Mutations in a minibinder against a Dreissena polymorpha S9 peptidase

The target is a peptidase S9 prolyl oligopeptidase catalytic domain-containing protein from Dreissena polymorpha, possibly a single domain of it.

Target sequence: MGIMGKDYGGFVILRATSADLNDVFTCGVAISPVVNFPLMNVVFNDKYLASEGYSILQEPPLFQHVANMKNHSVFLLHGMLDNRVHFQHTAQYIKALVAAGVAHRQQIYPDVRDLFDVRSKSHVVTSVEGFYTQCLGLDPNADPDVVLVEEEDD

Starting 87-residue binder: RRLKIYFFDDDDDDDDDDDDDFVEFSLARLSGDDDDVDREIAPPLARAAFGDGVPPSAIRVYVRKIDDQAHYYIKYPGIFVPIMVIR

In silico complex, binder last:
Amino acid sequence: MGIMGKDYGGFVILRATSADLNDVFTCGVAISPVVNFPLMNVVFNDKYLASEGYSILQEPPLFQHVANMKNHSVFLLHGMLDNRVHFQHTAQYIKALVAAGVAHRQQIYPDVRDLFDVRSKSHVVTSVEGFYTQCLGLDPNADPDVVLVEEEDD
Amino acid sequence: RRLKIYFFDDDDDDDDDDDDDFVEFSLARLSGDDDDVDREIAPPLARAAFGDGVPPSAIRVYVRKIDDQAHYYIKYPGIFVPIMVIR
């Protein structure tokens, strides 16, 4: 099953995926994910961490369980100019994935603040659709609206 | 199947679709009569969003289903978390 989340929802899908012992969430997309809460501001953290308490700032769950991502496909997308969720969130998570030997997919937008800006949105949508098509084992040419080219059944 | 992705931040603001398409339930009230997908999806997402310290009765879940996709809004007082699920 595929899951996708943005900002705090990006944190949620990464945490849910790393805790997924039954491989329910095999294909994950994290868009501008919150990864390292000390990089956020006090207003954000007071809002989203009220139920967790502040221990999550000292023992970040995404870094503790990053090796569990080996059994999952994850796609990370982030604009480097993002001033709401700093690009360092994704950069630090990629560093942890690499250190744990976890292969993953990433799409970085060097000159983008908001991935859903008119200039980048189409590329984001197409990239996410392509990721899920591959990860979920979908045939991009099986759609009845798409005429299949004759195959090499020779 | 060719995949189409419906994103959460559609500012076309669903004023015609919103209330008709959502199914609301309490996390505390999930039972064998509920959709098996909702029972497998909503509890893990809620735990990932809020940790173990929040009683299930304080969590509301709103689901809109479109083809093979579902948009889950996991709500706790003052915040909600949109998650898209496929298949």

The site comprises the target's N-terminal strand (M1 to G5), the following helix (Y8 to A16), loop residue F25 and helical patches around Y48 and Y132. The binder meets it mainly with an N-terminal loop, its first helix and its last strand. All structures and binding effects here are computed, not measured. Mutations are always in the binder, and each mutant is compared with its parent, the best design so far.

1. The variant with A to Q at position 48, A to Y at 49, V to W at 81 and M to L at 84 shows greatly reduced predicted binding. No reliable complex emerges. In the parent, both alanines and V81 lie against target V12, so larger side chains may crowd that helix.

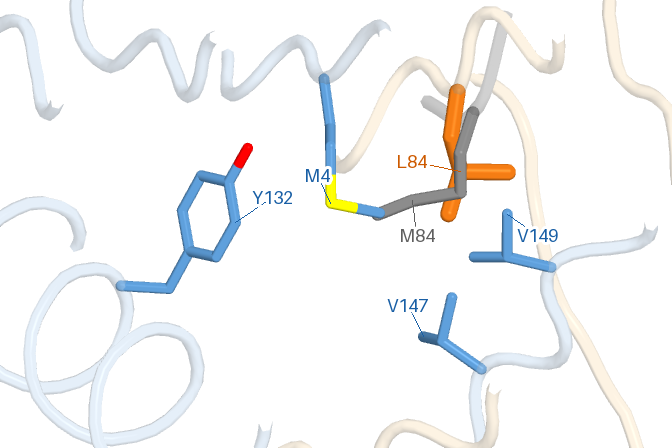
M to L at position 84 near target M4 and Y132, with the old side chain gray, the new one orange and target residues blue. In every panel, a dashed line is a polar contact in that particular model; the discussion ignores those that don't recur across predictions.

2. The binder is altered by L to H at position 3, I to R at 5, A to I at 49 and F to E at 50. Its predicted grip loosens sharply, leaving no dependable pose. Parent L3 and I5 cover target Y132, a greasy contact that polar replacements probably suit poorly.

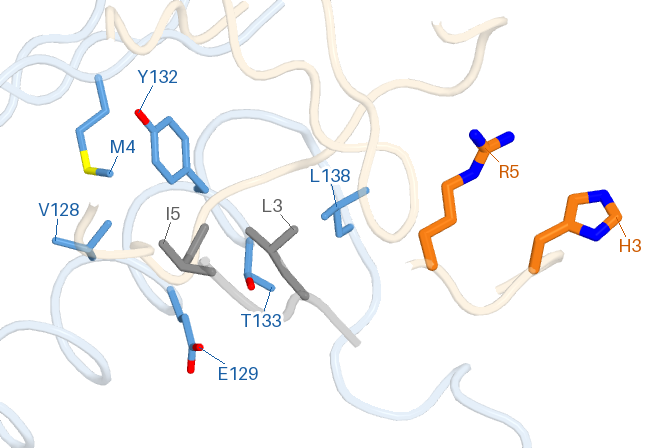
I to R at position 5 and L to H at 3, overlaid on the parent's pose near target E129, Y132 and L138.

3. Against the parent, the binder carrying D to E at position 9, A to G at 48 and V to E at 85 shows a large loss of predicted affinity. Its placement is uncertain. Glycine removes a methyl group from target V12, R15 and A16 and may destabilize the binder's helix, while glutamate puts charge where valine met target I3.

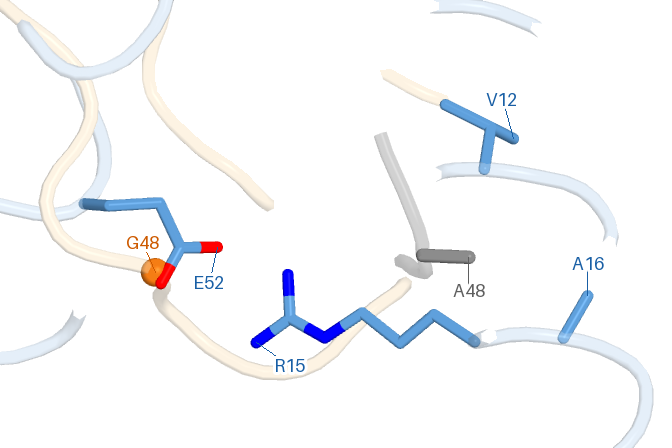
A to G at position 48, overlaid on the parent's pose near target V12, R15 and A16.

4. The variant with F to D at position 7, I to V at 41 and V to P at 63 shows much weaker predicted binding. No trustworthy pose results. Aspartate is a poor substitute for a ring nestled among target M4, I31, F116 and V125, and proline may disrupt a binder strand.

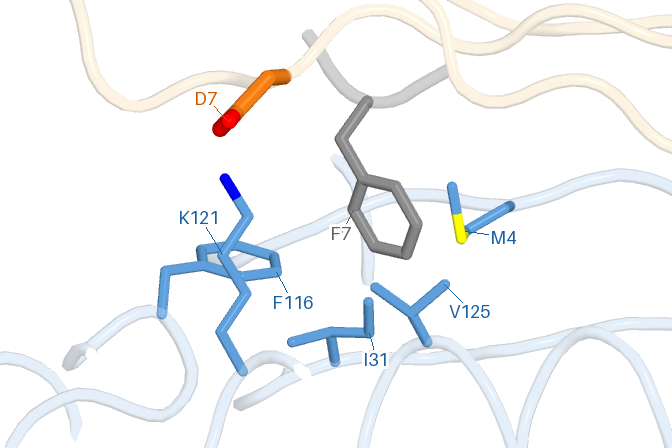
F to D at position 7, overlaid on the parent's pose near target M4, I31, F116 and V125.

5. The binder receives I to A at position 5, L to Y at 45 and A to M at 49. Its modelled grip weakens greatly, and no clear binding mode remains. Alanine offers target Y132 less surface, while the larger residues may not fit beside target F25 and V12.

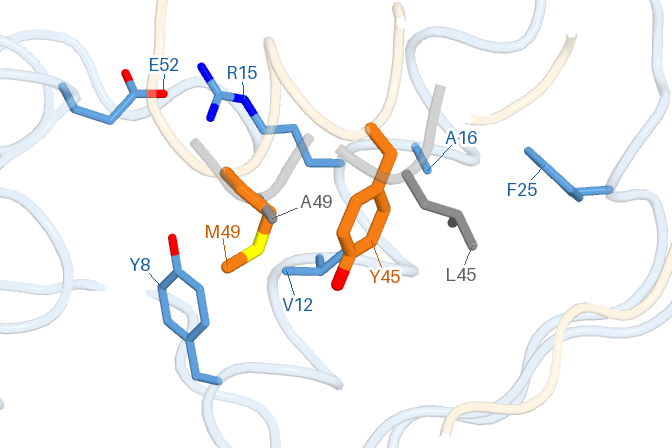
A to M at position 49 and L to Y at 45, overlaid on the parent's pose near target Y8, V12 and F25.

6. Relative to the parent, the binder carrying L to Q at position 3, F to Y at 8, R to W at 47 and M to Q at 84 shows a steep fall in predicted affinity. The complex is poorly defined. Positions 8 and 47 were peripheral, so suspicion falls on the glutamines, which replace nonpolar neighbors of target Y132.

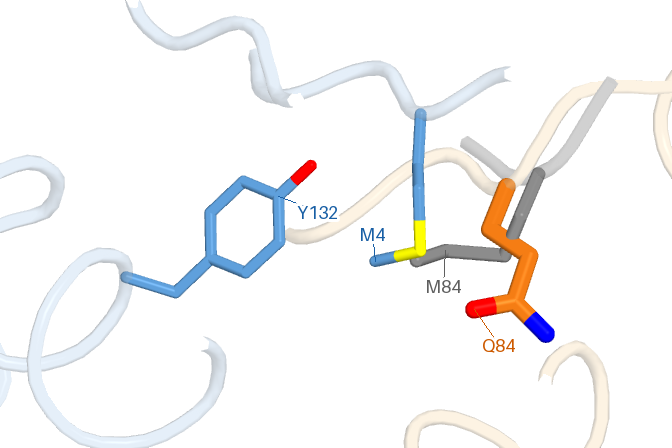
M to Q at position 84 near target M4 and Y132.

7. The variant with R to S at position 1, P to V at 44 and M to L at 84 shows improved predicted binding and becomes the parent. L84 keeps the backbone hydrogen bonding to target M4 but leaves Y132. V44 only grazes target F25, though removing proline may steady the helix. Binder V37, I83 and I86 gain contact with target M1, I3 and G2, respectively, while V85 leaves I3. No mutation can be credited alone, but L84 is evidently tolerable despite mutant 1.

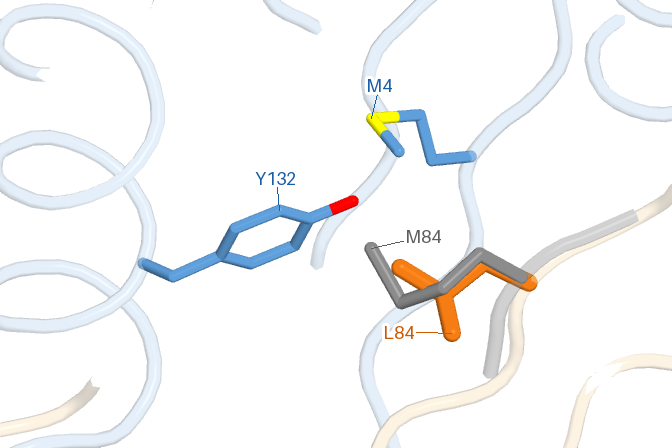
M to L at position 84 beside target M4 and Y132.

8. The binder is altered by D to P at position 20, G to P at 32, E to R at 40 and P to L at 43. Its predicted grip tightens, and all four are carried forward. None of the new residues consistently touches the target, and binder V37 and A48 lose contact with target M1 and V12. The contacts do not explain the gain; stiffer loops and a more regular helix might.

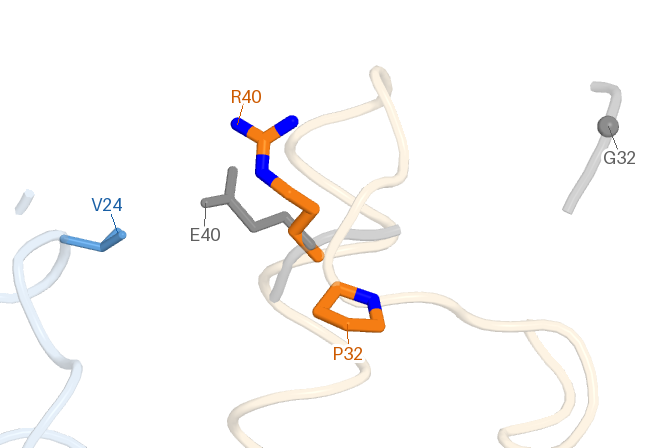
E to R at position 40 and G to P at 32, with target V24.

9. Compared with the parent, the binder carrying I to V at position 41, I to T at 83 and I to V at 86 shows a large loss of predicted affinity. Both valines keep their contacts. The smaller, polar T83 retains target I13 but loses I3, G9 and V12, making it the likeliest cause. Binder D10 also approaches the like-charged target D7.

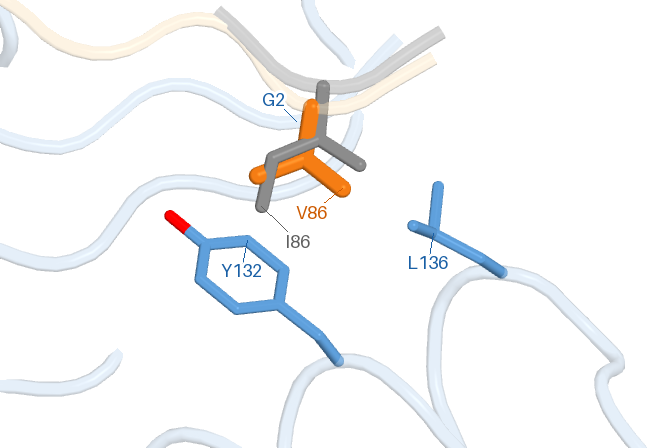
I to V at position 86 near target G2, Y132 and L136.

10. The variant with F to Y at position 8, L to K at 45, G to P at 53 and L to F at 84 shows sharply reduced predicted binding. It cannot be placed reliably. Lysine brings charge to the contact with target F25, phenylalanine adds bulk beside target M4, and proline may strain the loop.

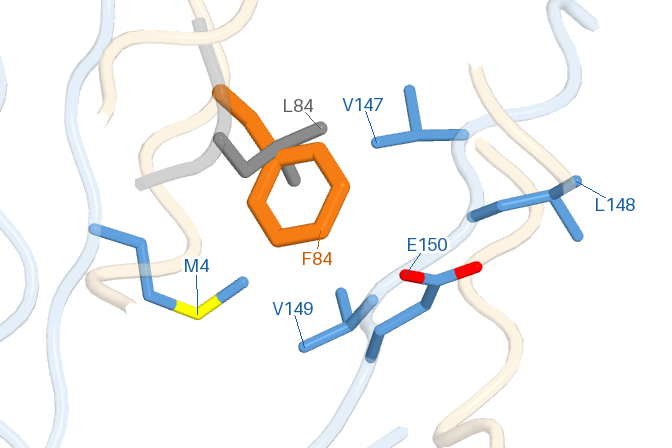
L to F at position 84 near target M4, V147 and V149.

11. The binder receives L to M at position 3, I to V at 5, V to E at 54 and V to L at 81. Its computed grip loosens greatly, with no credible pose. The charge introduced beside target S51 may be responsible, or the modest shape changes at target Y132 and Y8 may add up.

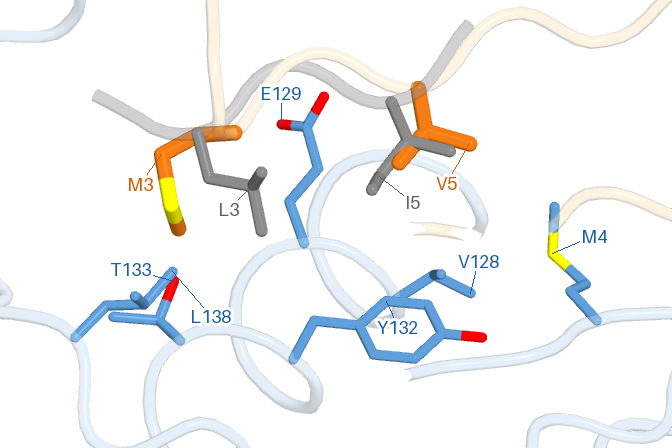
L to M at position 3 and I to V at 5 near target E129, Y132 and L138.

12. Against the parent, the binder carrying D to N at position 18, L to V at 27 and I to V at 86 shows a gain in predicted affinity and becomes the new parent. Positions 18 and 27 make no lasting target contact. V86 keeps its backbone pairing with target G2 and its contact with L136 but loses Y132, while binder V85 reaches target F25. The source of the gain is unclear, but V86 now seems an unlikely culprit in mutant 9.

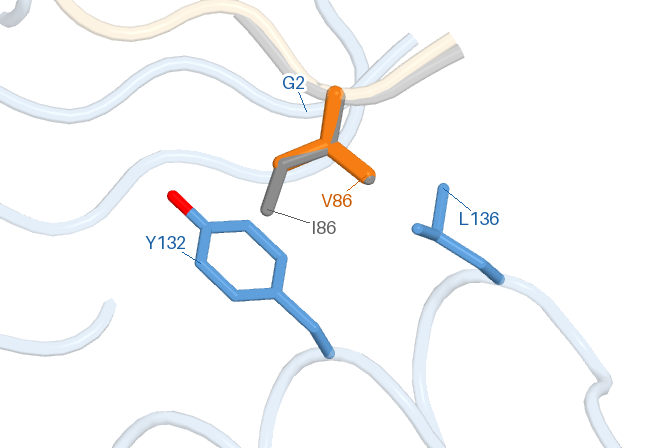
I to V at position 86 beside target G2, Y132 and L136.

13. The variant with F to Y at position 7, V to T at 37, V to M at 81 and L to A at 84 shows far weaker predicted binding. The pose changes: T37 meets target M1, but positions 7, 81 and 84 disengage, and the backbone pairing with target M4 disappears. Like the earlier aspartate, tyrosine's hydroxyl may be unwelcome in the nonpolar pocket that held F7.

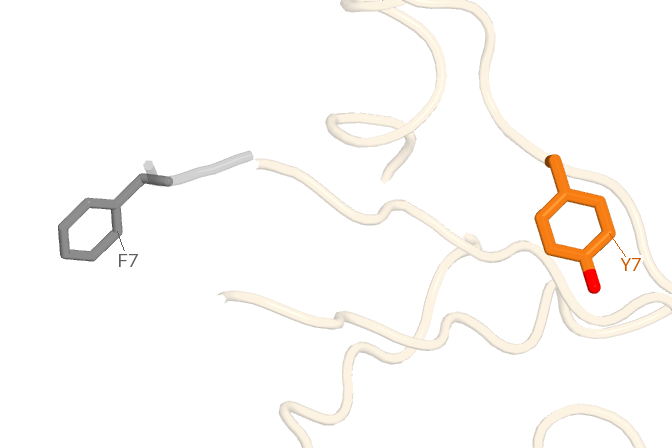
F to Y at position 7, with the parent overlaid on the new pose and no target residue near enough to draw.

14. The binder is altered by D to P at position 35, V to E at 37 and I to A at 41. Its predicted grip loosens. P35 stays clear, E37 lies against target M1 and V24, and A41 still meets M1 and F25, presumably burying less surface. New contacts, including a salt bridge from binder R40 to target D23, do not compensate, and binder G78 loses its hydrogen bond to target K47.

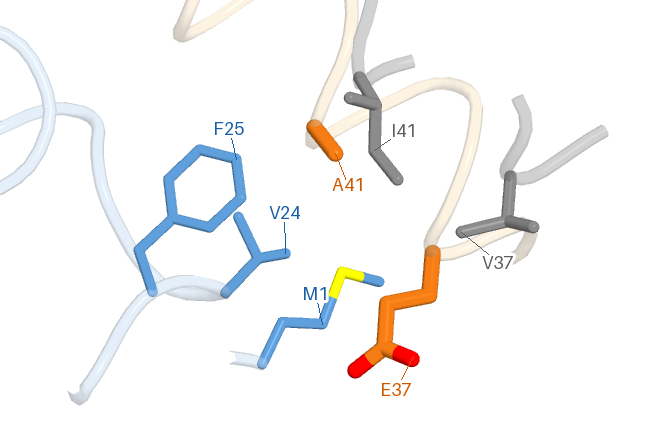
I to A at position 41 and V to E at 37 near target M1, V24 and F25.

15. Relative to the parent, the binder carrying L to F at position 3, I to M at 79 and V to A at 86 shows a loss of predicted affinity. F3 trades target L138 for E129, T133 and L136, and may displace binder I5, which leaves target Y132. M79 exchanges target K47 for Y8, and the short A86 no longer reaches target L136.

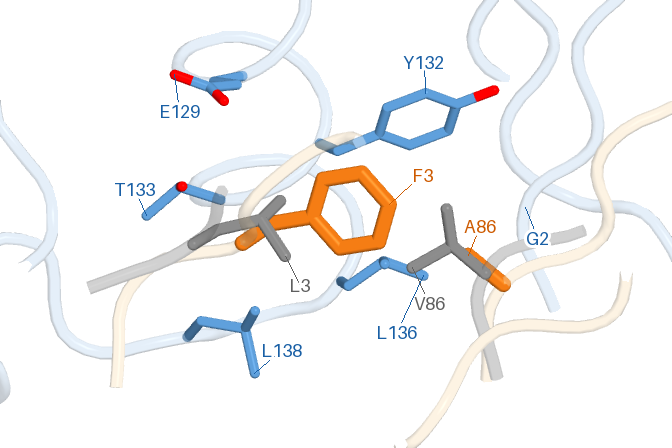
L to F at position 3 and V to A at 86 near target G2, Y132, L136 and L138.

16. The variant with I to L at position 5, L to V at 30 and I to A at 41 shows greatly reduced predicted binding. L5 keeps its contacts and adds target V128, but binder L3 loses target L138. V30 stays off the interface, and A41 loses target M1. As in mutant 14, the R40 salt bridge appears and the G78 hydrogen bond vanishes, suggesting that alanine at 41 shifts how the binder sits.

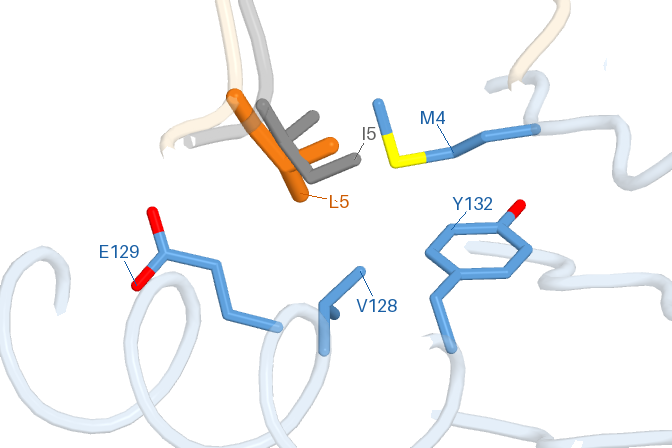
I to L at position 5 near target V128, E129 and Y132.

The best design is mutant 12, which also retains the mutations of mutants 7 and 8. It has a confidently modelled interface and is predicted to bind far better than the start.

Final sequence: SRLKIYFFDDDDDDDDDNDPDFVEFSVARLSPDDDDVDRRIALVLARAAFGDGVPPSAIRVYVRKIDDQAHYYIKYPGIFVPILVVR

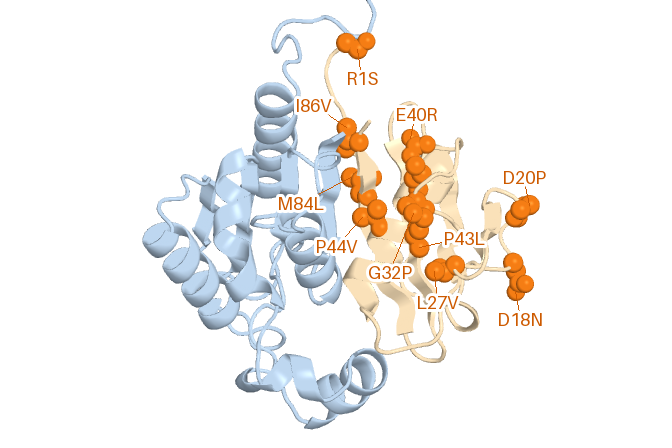
The final complex, with the target pale blue, the binder pale orange and side chains that differ from the start as orange spheres.

The predictions favor a closely fitted, largely nonpolar interface, although grouped mutations leave each position's role an inference. Binder L84 and V86 pair through their backbones with target M4 and G2, and medium aliphatic side chains suit both. I83 covers target I3, G9, V12 and I13, while V81 and I79 meet Y8 and Y48. Binder L3 and I5 cover target Y132, and F7 supplies a plain aromatic ring to the pocket of M4, F116, V125 and V128. Target F25 is best served by aliphatic residues such as binder I41 and L45, and the target helix at V12 to A16 by small alanines at 48 and 49.

The predictions disfavor polar or charged groups at these nonpolar contacts, added bulk at 48, 49 and 81, and shortening at 41 or 83. The gains accompany modest changes at the interface and changes away from it, with the central contacts preserved.